A phenylalanine sits on a strand of our target, with charged side chains close by and a loop rich in alanine and proline alongside. That patch is the site we are looking at, on mannose-1-phosphate guanylyltransferase (GDP) from Halobacteria, and our binder is a nanobody. The structures and binding effects are all computed rather than measured, so they may be mistaken.

Here is the target, possibly a single domain of the enzyme: MTHVPITELLEELEATDAHHREALETESMTVEVGRYPSASAAPKNPHNEDELYYVLSGRGKLRVGDETHDIEGGDLVYVEPEMEHDFFAIEEEITVLIVFGSAVDPTSYGIRESAEHTSE

And here is the starting nanobody: DVQLVESGGGLVQPGGSLRLSCAASGDTSGLRYMGWYRQAPGKQRELVATIFSDGDAYYADSVKGRFTISRDNAKNTVYLQMNSLRPEDTAVYYCNAVVAVHDRFPEDYWGQGTLVTVSS

Predicted complex (target, then binder):
């Protein structure tokens, strides 16, 4: 895996009016960029991976479980596996870096073998 | 598919009240939340209020304390009680419903809009 120009991926999302584009994928993580236009709803289905959002730009709200957070550029949000979460009340188009972690147990010392994993 | 049927719009004097209704029908399994947006002439569409399936609600600052969103889960119907109406509340009001599906992009549905006019 190598350098990924996130700005170019975001430009592609805008040009195609798409919500997500994969930036890179490894055995243990998937990285995407996301774009959620203003005055729209962007609900997210639960996933079995750990999920991080780093907000690149924009303003709105993100509900995680029963908690609501005002979000803006520079914010980091962690979403536990299987948690409902929804972007809503999007006042300014939100762009995010999204990282999914592997659902498979990592190996962390010499008595366990690393396992190959795929993300969905 | 989900169909949204809106009602309750009309002409009202400043300080008056209206109650909007939005009934969701069709395949409403997985309904995550419903809400109201509005669009005044020459302005962008903006969120007015959102209600989640557990009854938690959020309001735009401009309507907080004057508008109340509520939900009848048995009928999949959402209401917007609008009190202390002002001329700046004049807009087409749109119902929105968001339904979770088995992918990353839940579907959102919109009504055709109902006009609310606040003037003497």
């Amino acid at each position: 895996m190598t350098h990924v120009p996130i700005t170019e991926l975001l430009e592609e999302l805008e040009a195609t009016d798409a919500h997500h584009r994969e930036a890179l994928e490894t055995e243990s993580m998937t990285v995407e960029v996301g774009r959620y236009p203003s005055a729209s709803a962007a609900p997210k289905n639960p996933h079995n991976e750990d999920e991080l959002y780093y907000v690149l730009s924009g303003r709105g709200k993100l509900r995680v479980g029963d908690e609501t957070h005002d979000i803006e550029g520079g914010d980091l949000v962690y979403v536990e596996p299987e948690m409902e979460h929804d972007f809503f009340a999007i006042e300014e188009e939100i762009t995010v870096l999204i990282v999914f972690g592997s659902a498979v147990d990592p190996t962390s010392y010499g008595i366990r073998e690393s396992a190959e994993h795929t993300s969905e | 598919d989900v169909q949204l049927v809106e009602s309750g719009g009309g002409l009202v004097q400043p300080g008056g009240s209206l109650r909007l209704s939005c009934a969701a029908s069709g395949d409403t399994s997985g309904l995550r939340y419903m809400g109201w947006y509005r669009q005044a002439p020459g302005k962008q569409r903006e969120l007015v209020a959102t209600i989640f399936s557990d009854g938690d609600a959020y309001y735009a600052d401009s309507v907080k304390g004057r508008f109340t969103i509520s939900r009848d889960n048995a009928k999949n119907t959402v209401y917007l009680q609008m009190n202390s109406l002002r001329p700046e509340d004049t807009a087409v009001y749109y119902c929105n419903a968001v339904v979770a599906v088995h992918d990353r992009f839940p579907e959102d549905y919109w009504g055709q809009g109902t006009l609310v006019t606040v003037s003497s």

Numbering runs sequentially along each chain, with no antibody scheme. Each round modifies the best design so far, which we call the working design.

## Round 1: Tyr58Ile

We begin in CDR2 with Tyr58Ile, which is predicted to impair binding. The tyrosine rests against that phenylalanine, target Phe88. The variant cannot be placed reliably, so we can only infer that a flat ring suits this surface better than a branched chain. Tyrosine stays.

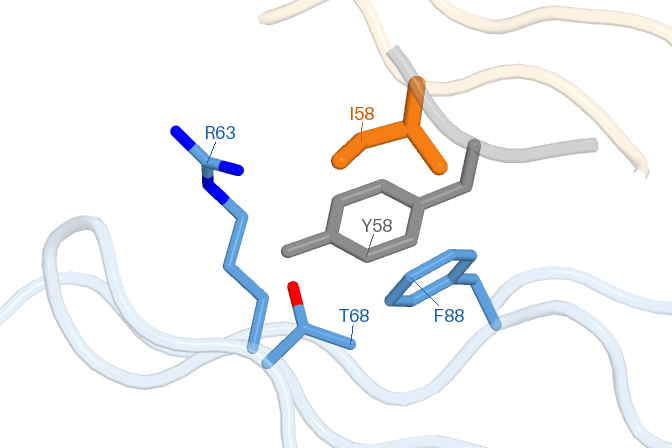
Tyr58Ile near target Arg63, Thr68 and Phe88, with the old side chain gray, the new one orange and target residues blue. Throughout, dashed lines are the polar contacts of just the one model drawn; only those that persist from model to model count as bonds in the text.

## Round 2: Ala100Tyr and Pro106Gly

In CDR3, Ala100Tyr with Pro106Gly is expected to enhance affinity. Where alanine only grazed target Asn45, tyrosine lies against both Asn45 and Pro46. Glycine replaces proline's packing against target Pro43 with a hydrogen bond between the backbones. It offers flexibility and a backbone NH that proline lacks, although we cannot divide the credit here. Both substitutions enter the working design.

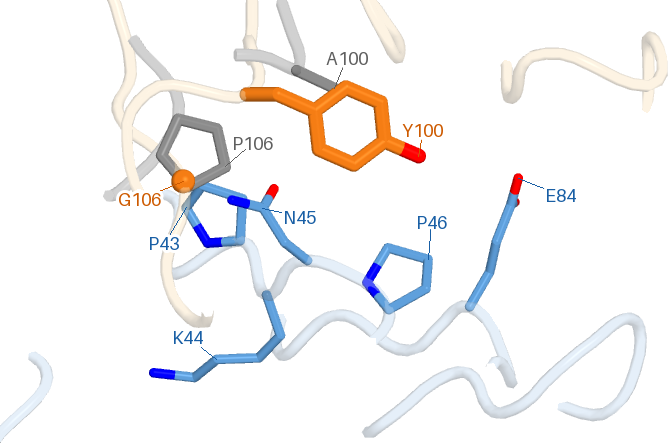
Ala100Tyr and Pro106Gly beside target Pro43, Lys44, Asn45 and Pro46.

## Round 3: Tyr100Leu and Arg104Tyr

Pairing Tyr100Leu with Arg104Tyr in CDR3 leaves predicted affinity about the same. The binder shifts, and leucine meets target Pro43. Position 104 gives up salt bridges to target Glu32 and Glu49 and instead touches target His20 and Tyr109. New packing may offset the lost charge pairs. We keep neither substitution.

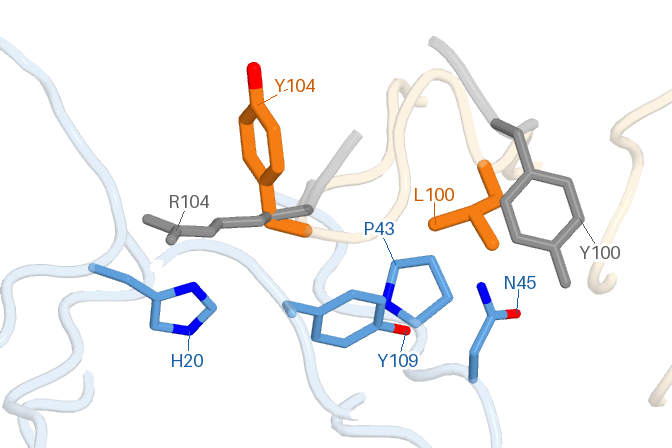
Tyr100Leu and Arg104Tyr with target His20, Pro43, Asn45 and Tyr109, the old binder overlaid on the new pose.

## Round 4: Asp108Gln

With Asp108Gln, late in CDR3, predicted affinity is higher. Both side chains touch target Ala41, but glutamine also hydrogen-bonds to its backbone. A longer, neutral amide that can donate a hydrogen bond plausibly suits this loop. Binder Tyr37 gains its own bond to the Ala41 backbone, and binder Trp110 reaches target Ser40. We carry glutamine forward.

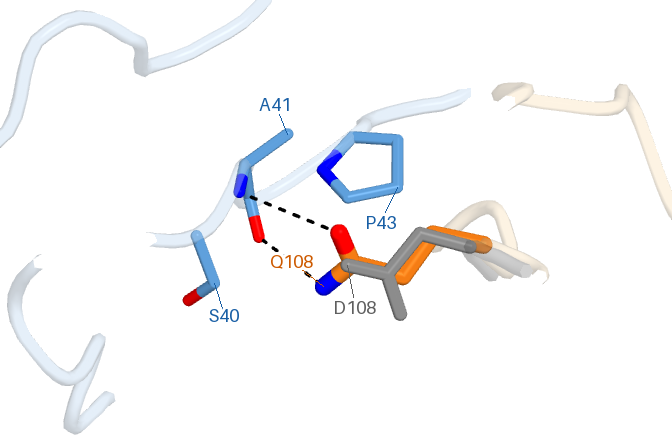
Asp108Gln beside target Ser40, Ala41 and Pro43.

## Round 5: Ala57Thr

Back in CDR2, Ala57Thr is computed to be roughly neutral. Neither residue makes lasting contact with the target, so the added hydroxyl presumably has no partner there. Alanine remains.

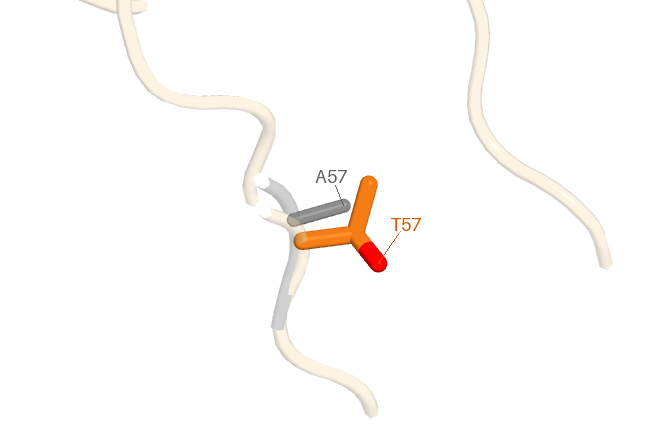
Ala57Thr, with no target residue near enough to draw.

## Round 6: Tyr100Ala and Gly106Ala

The CDR3 pair Tyr100Ala and Gly106Ala is expected to reduce affinity. Position 100 loses its packing against target Asn45 and Pro46, while position 106 touches target Pro43 without the backbone hydrogen bond. The contacts that binder Tyr37 and Trp110 gained in round 4 also disappear. Either substitution could be responsible, and both are dropped.

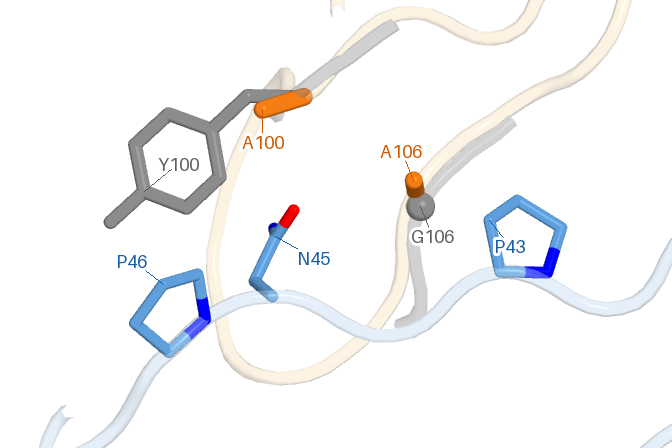
Tyr100Ala and Gly106Ala near target Pro43, Asn45 and Pro46.

## Round 7: Phe105Asp and Gln108His

Still in CDR3, Phe105Asp with Gln108His is computed to be unfavorable. Phenylalanine lay against target His20 and Lys44, whereas aspartate hydrogen-bonds to target His19. Histidine bonds to the target backbone at Ser40 instead of Ala41, and binder Tyr37 and Arg45 lose their hydrogen bonds to that loop. The new bonds apparently fail to cover the losses, though we cannot blame one substitution. Neither is kept.

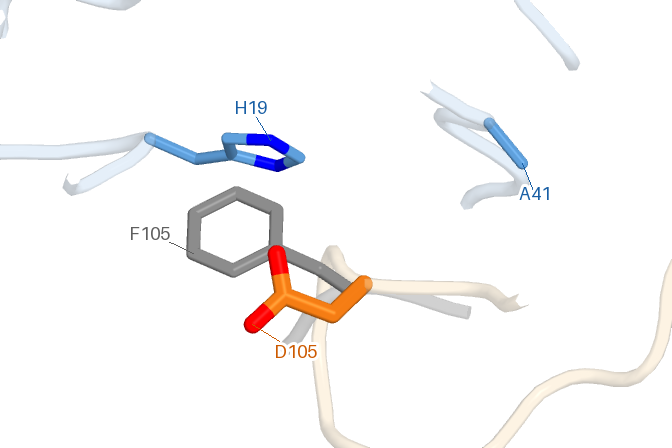
Phe105Asp with target His19 and Ala41, the old binder overlaid on the new pose.

## Round 8: Tyr33Leu

In CDR1, Tyr33Leu makes little difference to predicted binding. Tyrosine leaned on target Asp86, while leucine only brushes target Ala41 and Phe88. Binder Arg32 and Phe52 now pack against Asp86, which may compensate for this and for other losses, including the hydrogen bond from binder Tyr37. The working design keeps tyrosine.

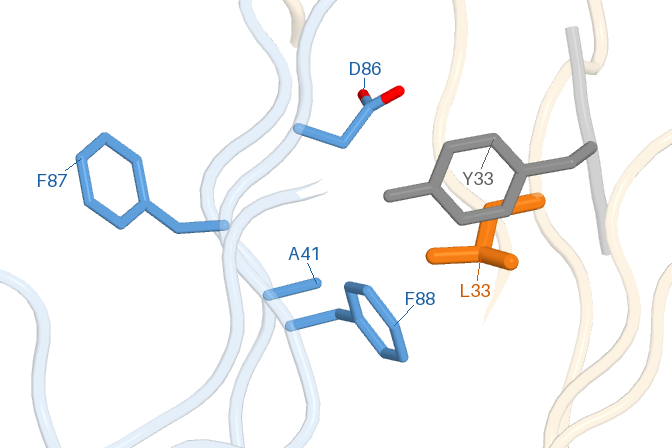
Tyr33Leu among target Ala41, Asp86, Phe87 and Phe88.

## Round 9: Asp56Ser and Val99Asp

Combine Asp56Ser in CDR2 with Val99Asp in CDR3, and predicted affinity is lower. At position 56, a salt bridge to target Arg63 becomes a hydrogen bond. Position 99 loses its faint contact with target Asn45, and two framework hydrogen bonds to the target backbone go too. The new charge might unsettle CDR3, but the two effects cannot be separated. We discard the pair.

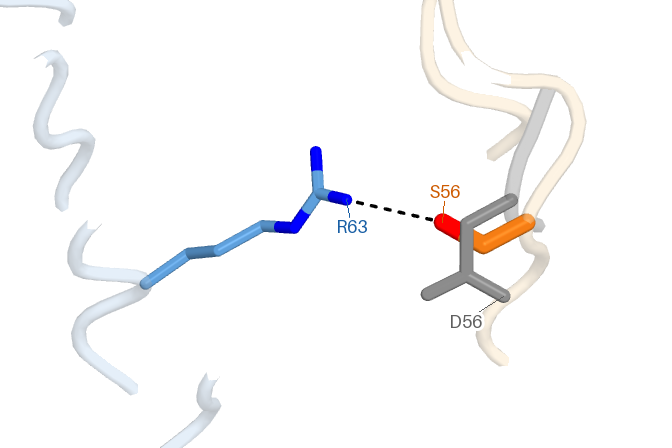
Asp56Ser beside target Arg63.

## Round 10: Asn96Ile

At the base of CDR3, Asn96Ile is predicted to impair binding severely. Asparagine scarcely reached target Ala41. Isoleucine packs against it, and binder Tyr37 loses its hydrogen bond there. But that bond also vanished in round 8 at little cost, so the contacts do not explain so large a drop. Perhaps the small polar residue supports the shape of CDR3. Asparagine stays.

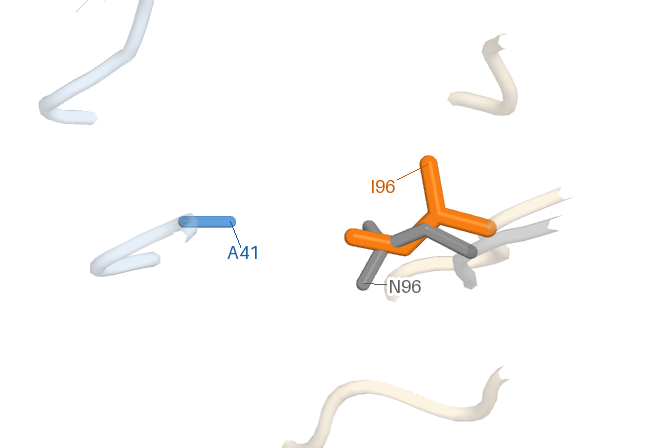
Asn96Ile next to target Ala41.

## Round 11: Phe105Ser

Phe105Ser in CDR3 is expected to leave affinity essentially unchanged. The ring's contacts with target His20 and Lys44 go, while the hydrogen bond from this position's backbone to target Asn45 survives. That suggests the ring adds little in this pose. Serine is not adopted.

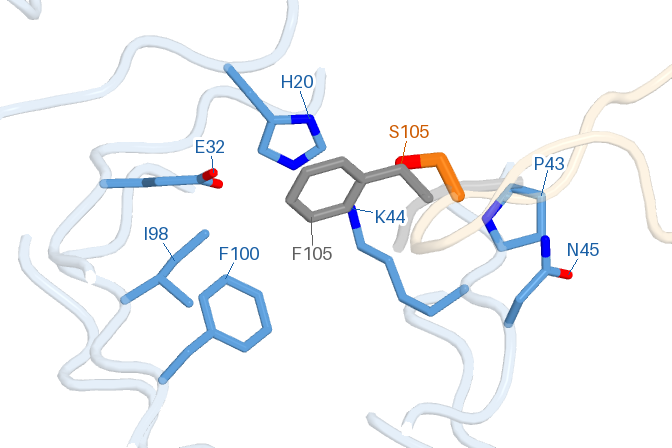
Phe105Ser with surrounding target residues, including His20, Lys44 and Asn45.

## Round 12: Arg104Asn

Next door, Arg104Asn is computed to be about neutral. Salt bridges to target Glu32 and Glu49 give way to packing against target His20 and Lys44. The binder also moves, and its Arg32 and Tyr33 find new hydrogen bonds, which may balance the loss. Arginine remains.

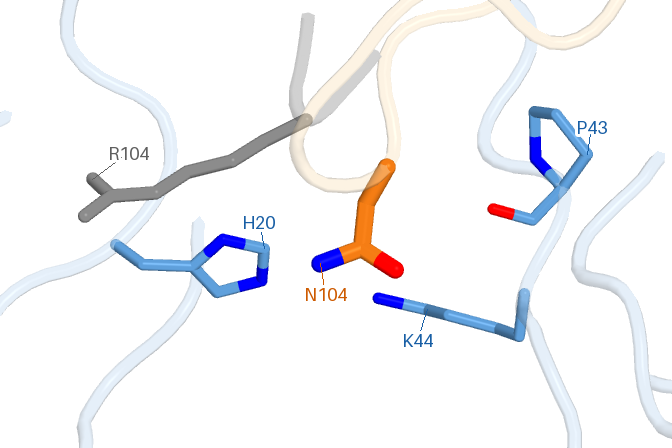
Arg104Asn with target His20, Pro43 and Lys44, the old binder overlaid on the new pose.

## Round 13: Arg32Leu

For Arg32Leu in CDR1, predicted affinity is lower. Arginine paired with target Glu84 and Asp86 and hydrogen-bonded to the backbone of target Lys44. Leucine simply rests on target Pro43, in a shifted pose that sheds contacts elsewhere. A purely hydrophobic side chain seems a poor match for these polar surroundings, and we leave it behind.

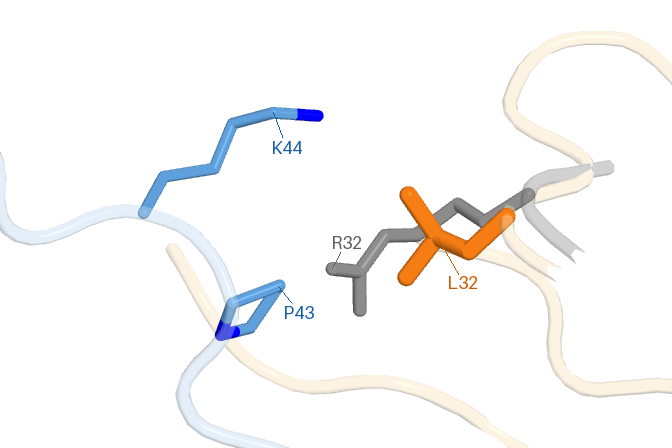
Arg32Leu with target Pro43 and Lys44, the old binder overlaid on the new pose.

## Round 14: Ser53Thr and Phe105Leu

Ser53Thr in CDR2, together with Phe105Leu in CDR3, is predicted to improve binding. Serine hardly reached target Glu84, and threonine has no stable target contact. Position 105 leaves target His20 and Lys44 for His19, Tyr36 and Pro37, whose rings offer a plausible resting place for leucine.

The binder shifts as well. Its Arg32 trades the salt bridge with target Glu84 for contacts with Pro43 and Asn45, and its Tyr33 hydrogen-bonds to the backbone of target Phe87. Threonine could be acting indirectly, so the credit belongs to the pair. Both join the working design.

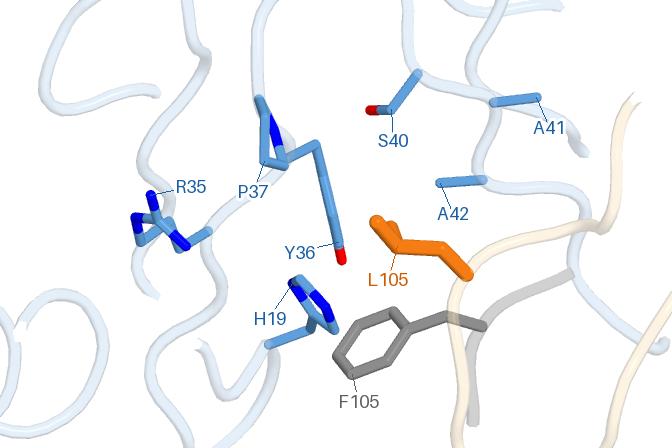
Phe105Leu near target His19, Tyr36 and Pro37, the old binder overlaid on the new pose.

## Round 15: Tyr100Ala

Tyr100Ala, this time alone, is expected to reduce affinity. In the current pose, this CDR3 tyrosine spans target Pro43, Lys44 and Asn45, while alanine reaches only Pro43. Binder Tyr33 also loses its bond to target Phe87. With the substitution isolated, we can infer that covering this loop with a large side chain matters. We retain tyrosine.

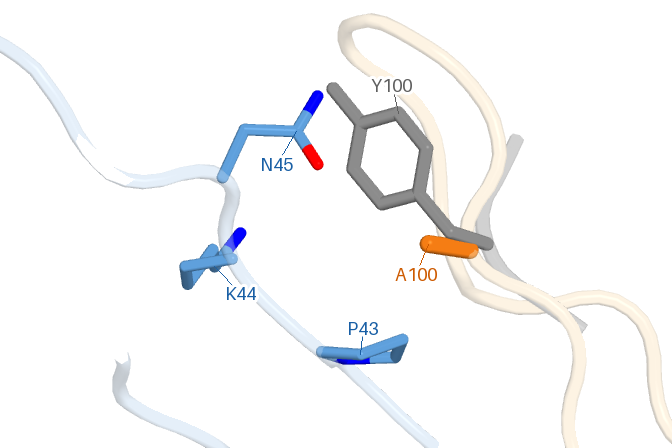
Tyr100Ala against target Pro43, Lys44 and Asn45.

## Round 16: Arg32Asn

With Arg32Asn in CDR1, predicted affinity hardly moves. Asparagine keeps the contact with target Pro43 but loses the hydrogen bonds to Lys44 and Asn45 and the salt bridge to Asp86. Positive charge therefore looks dispensable here. Polarity may be enough, though leucine was tried in a different pose, which weakens the comparison. Arginine stays.

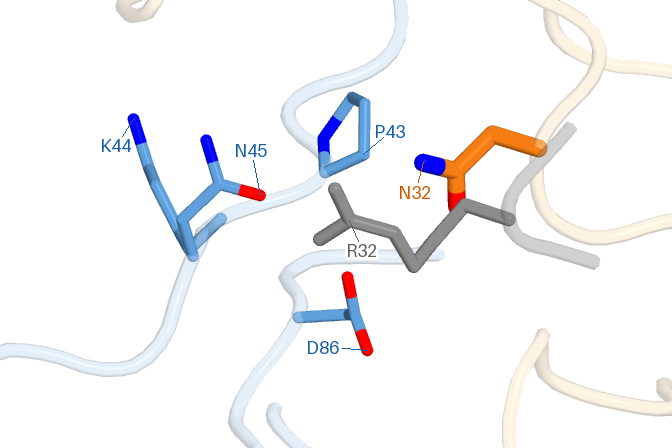
Arg32Asn near target Pro43, Lys44, Asn45 and Asp86.

## Round 17: Asp56Val

Asp56Val in CDR2 is computed to be favorable. Aspartate formed a salt bridge with target Arg63, but also sat against target Asp66, a like charge. Valine packs against both. Removing that repulsion, along with the cost of stripping water from a carboxylate, may outweigh the salt bridge. We keep valine.

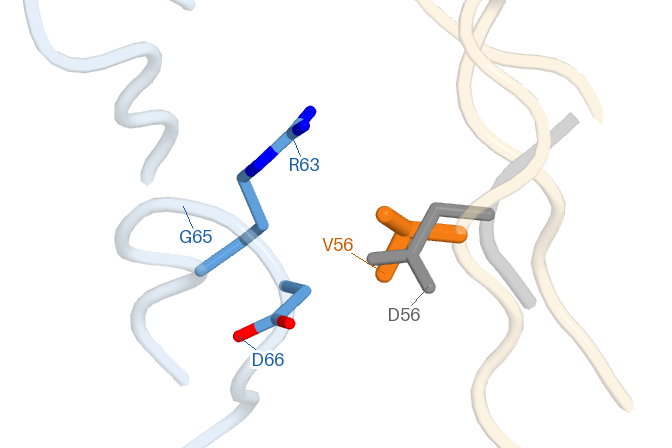
Asp56Val beside target Arg63, Gly65 and Asp66.

## What this target wants

The best design overall carries Ser53Thr, Asp56Val, Ala100Tyr, Phe105Leu, Pro106Gly and Asp108Gln. Its predicted binding is far better than that of the starting nanobody, and its interface is modelled with confidence.

Here is its sequence: DVQLVESGGGLVQPGGSLRLSCAASGDTSGLRYMGWYRQAPGKQRELVATIFTDGVAYYADSVKGRFTISRDNAKNTVYLQMNSLRPEDTAVYYCNAVVYVHDRLGEQYWGQGTLVTVSS

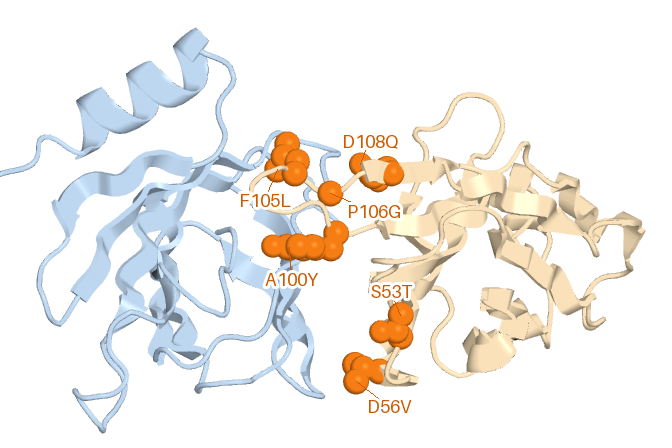
The whole final complex, with the target pale blue, the binder pale orange and side chains that differ from the start as orange spheres.

The modelled interface has two main parts. On the target's strands, Phe88 is surrounded by binder Tyr33, Leu47, Thr50, Phe52 and Tyr58. Here the predictions favor tyrosine at binder position 58 and a small hydrophobic residue at 56, while binder Asp54 supplies the salt bridge to target Arg63.

Along the target loop from Ala39 to Asn45, they favor a large side chain such as tyrosine at binder position 100, and glutamine at 108 to bond with the backbone. Glycine at 106, leucine at 105 and, off the interface, threonine at 53 have support only as members of pairs. Binder position 32 appears to prefer a polar residue, while 33, 57 and 104 tolerate the changes tried.

The predictions argue against isoleucine at binder position 58, leucine at 32, alanine at 100 and, above all, isoleucine at 96. Overall, they favor fitted packing and hydrogen bonds to the target's backbone over preserving every salt bridge.